Mutations in a minibinder against the archaeal protein MMALV_00410

The site on MMALV_00410, a UPF0147 protein from Archaea, posed a problem of mixed chemistry. Its helices presented a large aromatic side chain, W72, and the aliphatic L65, L70 and I75, interspersed with polar residues such as Q66, T69, Q73 and S76 and with the charges of D55, R68 and E79. A binder had to cover the nonpolar surface while leaving the polar groups either a partner or access to water.

The target sequence was: MADKIKQIADAMDMLAEDTSVPRNIRKGATDAKARLLDTKDAMDVRCAGAINILDDLANDPNIPLQARTLIWQIISQLETVAKGN

The starting design, a minibinder of 94 residues, was: SGPKETVTFKLQKGDDFEKMVEVFQVLDDLRKKGKINYYQARKLFFFVFNSHEAVNEGAKGLVDEYLEEIKAEFPEFEISAEVDGDELTITITV

This binder met the target through its first two helices. Each candidate carried one mutation, chosen by a script, and was compared with the working design, meaning the best design up to that point. All structures and binding outcomes here were predicted by computation, and none came from an assay.

The first candidate, F46T in the binder's second helix, was a large predicted improvement on the starting design. The phenylalanine had lain against target W72, I75, S76 and E79, whereas threonine touched only S76 and hydrogen-bonded to it. Elsewhere, binder D28 gained a salt bridge to target R68, binder Y38 moved a hydrogen bond from target N59 to D55, and binder E18 and M20 lost their contacts. The ring may have been too bulky to let the helices settle against this partly polar patch. F46T was carried forward.

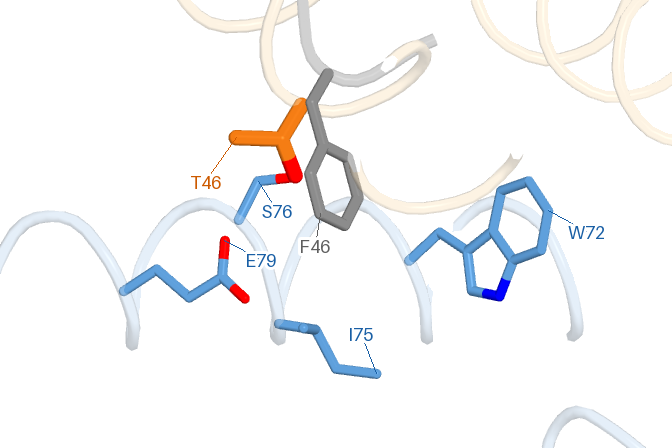
F46T beside target W72, I75, S76 and E79, with the old side chain in gray, the new one in orange and target residues in blue. Each close-up shows one of several predicted models, with close polar atoms joined by dashes; the text counts only contacts that most of the models share.

Next came F17W, in the first helix, which lowered predicted affinity relative to the working design. Phenylalanine had rested on target Q66, T69, L70 and Q73. Tryptophan kept the first three contacts and replaced the packing on Q73 with a hydrogen bond. The larger indole probably fitted this spot less well, and the added bond did not make up the difference. F17 stayed.

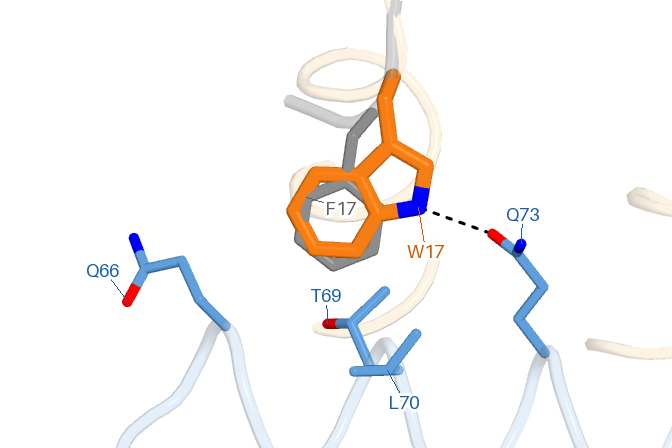
F17W with target Q66, T69, L70 and Q73.

With F24A in the first helix, modelled binding was stronger than for the working design. Phenylalanine had contacted target L65, R68, T69 and W72, while alanine reached only T69 and W72. Binder M20 regained target Q73 and binder Y38 added a hydrogen bond to the backbone of target D55, although binder R42 stopped packing against that aspartate. Removing the ring plausibly relieved crowding near W72. F24A joined F46T in the working design.

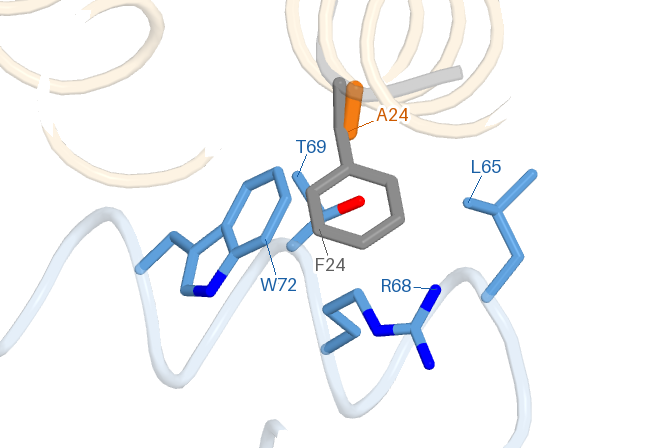
F24A with target L65, R68, T69 and W72.

R42Y, in the second helix, was a large predicted regression from the working design. Arginine had formed salt bridges with target D55 and E79 and had lain along W72 and I75. With tyrosine the binder adopted a different pose, in which the new ring met target Q73. A rigid, neutral side chain apparently could not replace a flexible cation between two acids, though the shift in pose made the cause hard to isolate. The mutation was dropped.

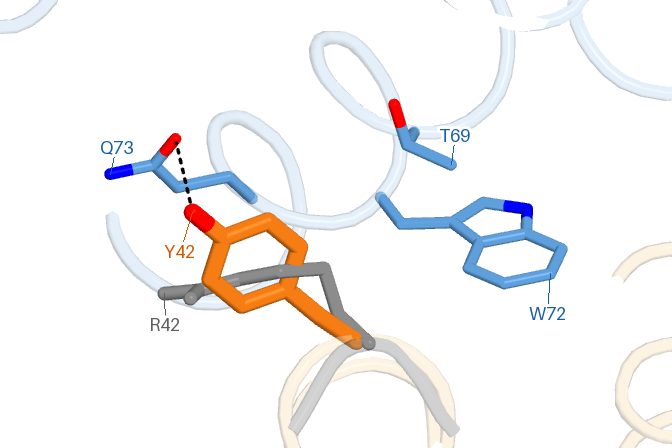
R42Y with target T69, W72 and Q73, the old binder laid onto the new pose.

The neighboring mutation K43Q neither raised nor lowered computed affinity appreciably. Lysine had made a salt bridge with target E79, which glutamine only grazed, and binder M20 lost its contact with target Q73. The bridge seemed dispensable, perhaps because binder R42 also paired with E79. The working design kept K43.

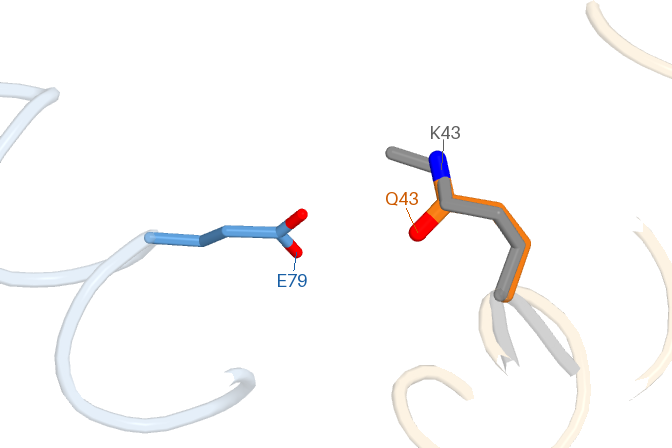
K43Q with target E79.

With Y38R in the second helix, predicted binding was about the same as for the working design. Tyrosine had hydrogen-bonded to target W72 and to both the side chain and backbone of D55, and had packed against those residues, A58 and N59. Arginine touched only N59, forming a hydrogen bond there. The salt bridges from binder R42 to target D55 and binder K43 to target E79 disappeared, but so did a close approach of like charges between binder R31 and target R68. That relief may have offset the losses. Y38 was retained.

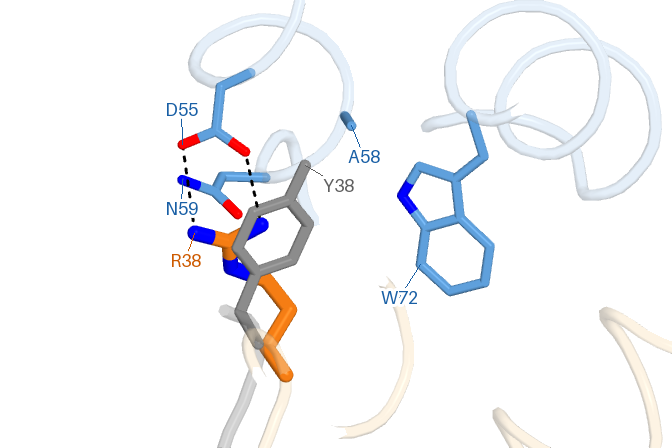
Y38R with target D55, A58, N59 and W72.

F49N, further along the second helix, brought no real predicted change from the working design. The ring had covered target Q73, S76 and Q77, whereas asparagine made a hydrogen bond to Q73. Binder V21 picked up target Q66, and binder M20 left Q73. This polar stretch appeared to accept an amide about as readily as an aromatic cover. The mutation was not kept.

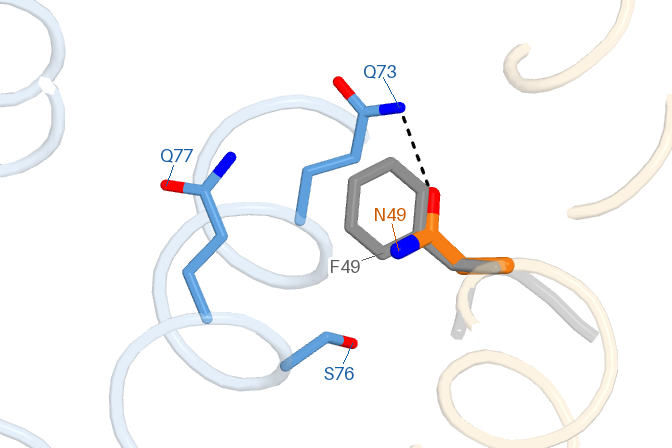
F49N with target Q73, S76 and Q77.

In the case of D28L, in the first helix, expected affinity stayed level with that of the working design. Aspartate's salt bridge to target R68 gave way to leucine packing against R68 and W72, and binder R31 gained a hydrogen bond to target N59. The new contacts seemed a roughly even exchange for the charge pair, and D28 remained.

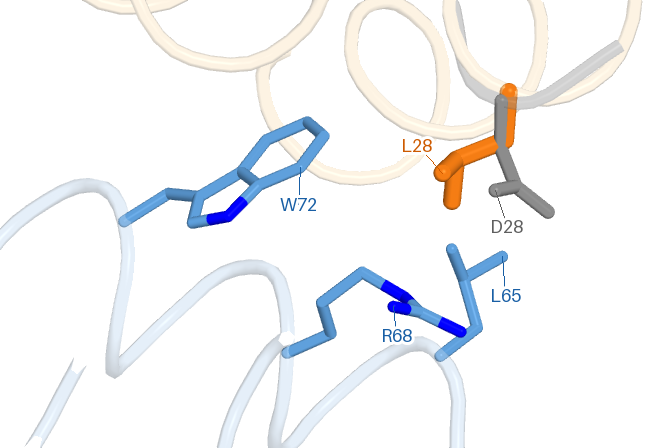
D28L with target L65, R68 and W72.

With E18H in the first helix, modelled binding was much like that of the working design. Glutamate had hydrogen-bonded to target Q66 in the starting design, but by this stage it had no lasting contact with the target, and histidine made none either. There was presumably little to gain or lose, and E18 stayed.

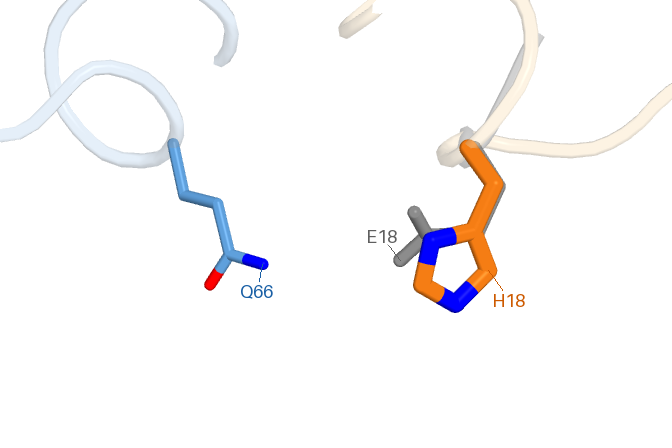
E18H with target Q66.

T46K, in the second helix, amounted to no predicted change from the working design. Lysine gave up threonine's hydrogen bond to target S76, but lay against S76 and E79 and formed a salt bridge with the latter. Among other shifts, binder E18 and V21 engaged target Q66. Since a long, flexible side chain was tolerated, the earlier gain at this position probably owed more to removing the ring than to adding a hydroxyl. T46 was retained.

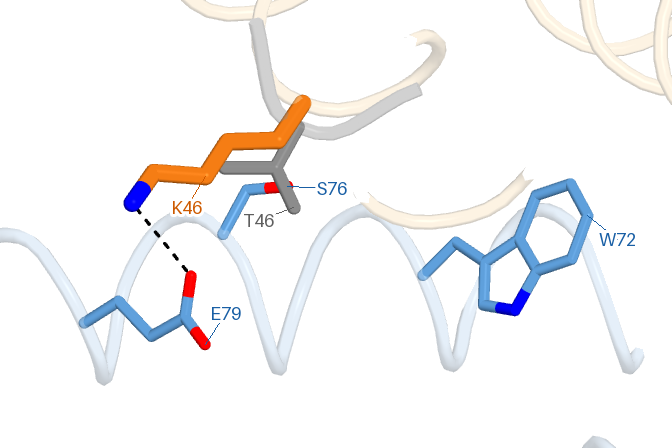
T46K with target W72, S76 and E79.

The next candidate, F45A in the second helix, left computed affinity about where it had been. Phenylalanine had spanned target T69, W72 and Q73, and alanine touched only W72. Binder T46 moved its hydrogen bond from target S76 to E79 and packed against I75 and E79, while binder F49 lost target Q77. This rearrangement may have compensated for the missing ring. The working design kept F45.

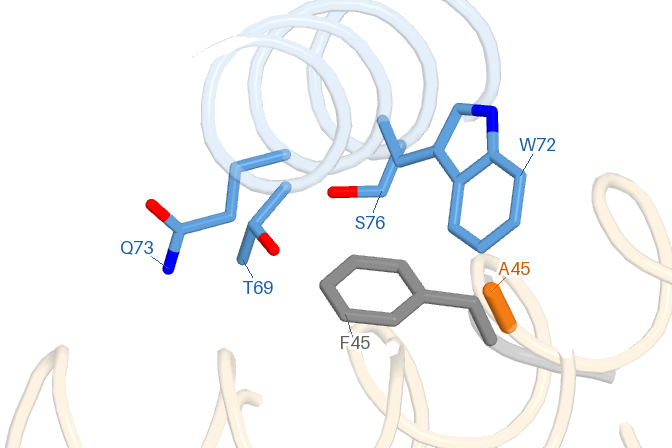
F45A with target T69, W72, Q73 and S76.

With Y38W in the second helix, predicted binding was weaker than for the working design. Tryptophan lay against target N59, P61, R68 and W72 but made none of tyrosine's hydrogen bonds to D55 and W72. Binder K43 lost its bridge to target E79, and binder R31 drew away from target R68, as had happened with Y38R. Arginine, however, had kept a hydrogen bond to the target, which suggested that this position needed a polar link more than a broader ring. Y38 stayed.

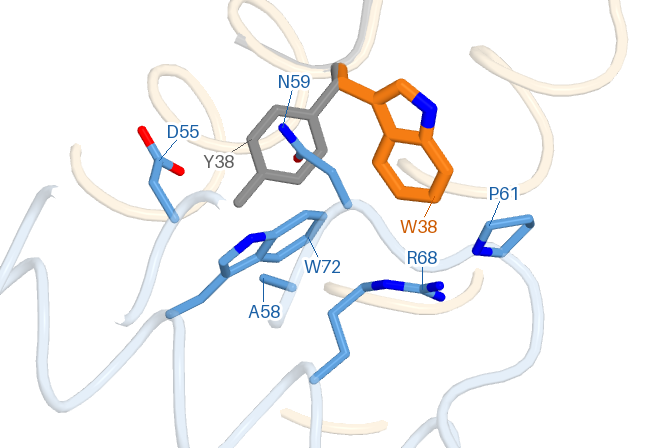
Y38W with target D55, A58, N59, P61, R68 and W72.

R42L, in the second helix, was a predicted regression from the working design. Leucine preserved the contact with target W72 but lost I75 and the salt bridges to D55 and E79. Binder Y38 also loosened its hold on target D55. Together with the tyrosine result, this implied that nonpolar contact could not substitute for arginine's reach and charge. R42 was kept.

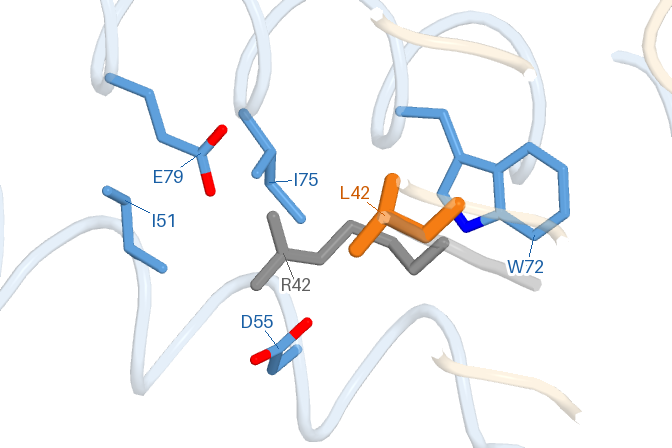
R42L with target I51, D55, W72, I75 and E79.

Then came F45V, in the same helix, which moved expected affinity neither up nor down. Like alanine, valine held on to target W72 and gave up T69 and Q73. Binder T46 again turned toward target I75 and E79, and binder F49 exchanged target Q77 for T69. The neighbors seemed able to adjust around a smaller residue here, but without benefit, so F45 remained.

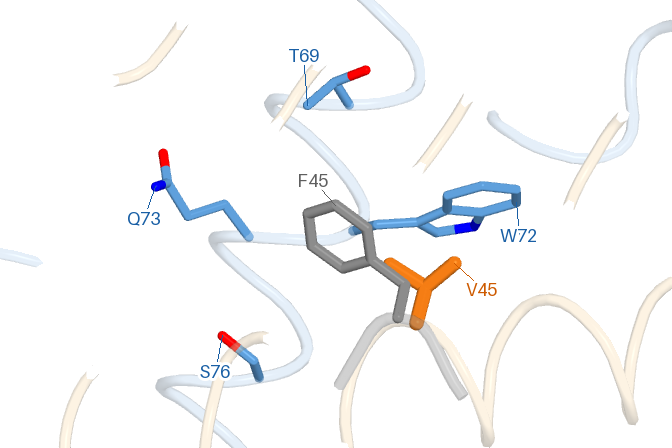
F45V with target T69, W72, Q73 and S76.

With K4E in a binder loop, computed binding was about equal to that of the working design. Neither lysine nor glutamate made a persistent contact with the target, and the only difference elsewhere was binder V21 reaching target Q66. The charge reversal was probably too remote to matter, and it was not adopted.

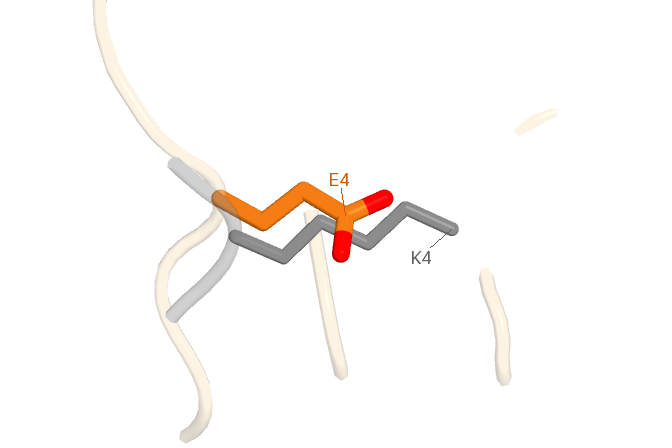
K4E, with no target residue near enough to be drawn.

T46S, in the second helix, gave essentially no predicted change from the working design. Serine kept the hydrogen bond to target S76 but lost threonine's packing against it, while binder V21 gained target Q66 and binder M20 lost Q73. Threonine's methyl group thus appeared to contribute little. T46 stayed.

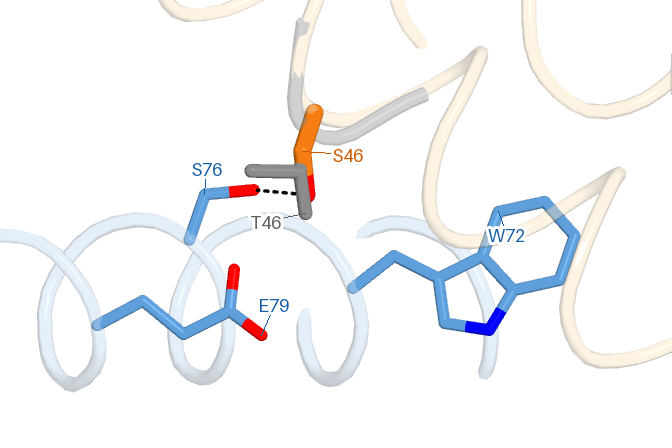
T46S with target W72, S76 and E79.

The best design overall carried F46T and F24A. It was predicted to bind far better than the start, and its interface was modelled with confidence.

Its sequence was: SGPKETVTFKLQKGDDFEKMVEVAQVLDDLRKKGKINYYQARKLFTFVFNSHEAVNEGAKGLVDEYLEEIKAEFPEFEISAEVDGDELTITITV

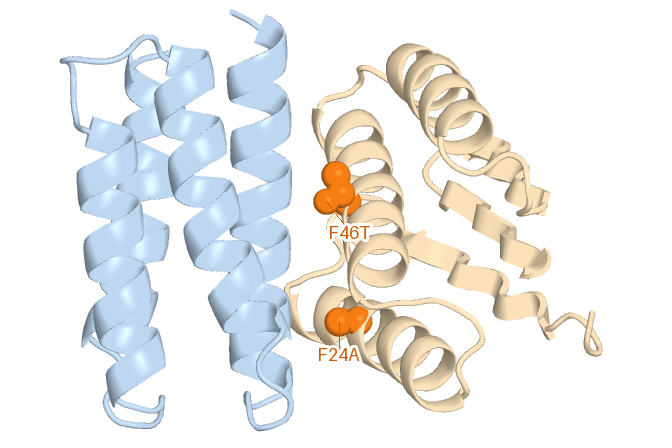
The whole final complex, with the target in pale blue, the binder in pale orange and the side chains that differ from the start as orange spheres.

Taken together, the predictions favored a binder anchored at positions 17, 38 and 42. They preferred phenylalanine at 17, over target Q66, T69, L70 and Q73; a side chain at 38 that hydrogen-bonded to target D55 or N59, as tyrosine and arginine did; and arginine at 42, lying across target W72 between D55 and E79. They also favored leaving room around W72, with alanine at binder position 24 and threonine, serine or lysine at 46. Binder positions 28, 43, 45 and 49 touched the target but tolerated the substitutions tried, as did 4 and 18, which lacked stable contacts. The choices to avoid, by these predictions, were phenylalanine at 24 or 46, tryptophan at 17 or 38, and a neutral residue such as leucine or tyrosine at 42. Touching more target residues was no guarantee of stronger predicted binding, since both gains came from replacing a ring with a smaller side chain.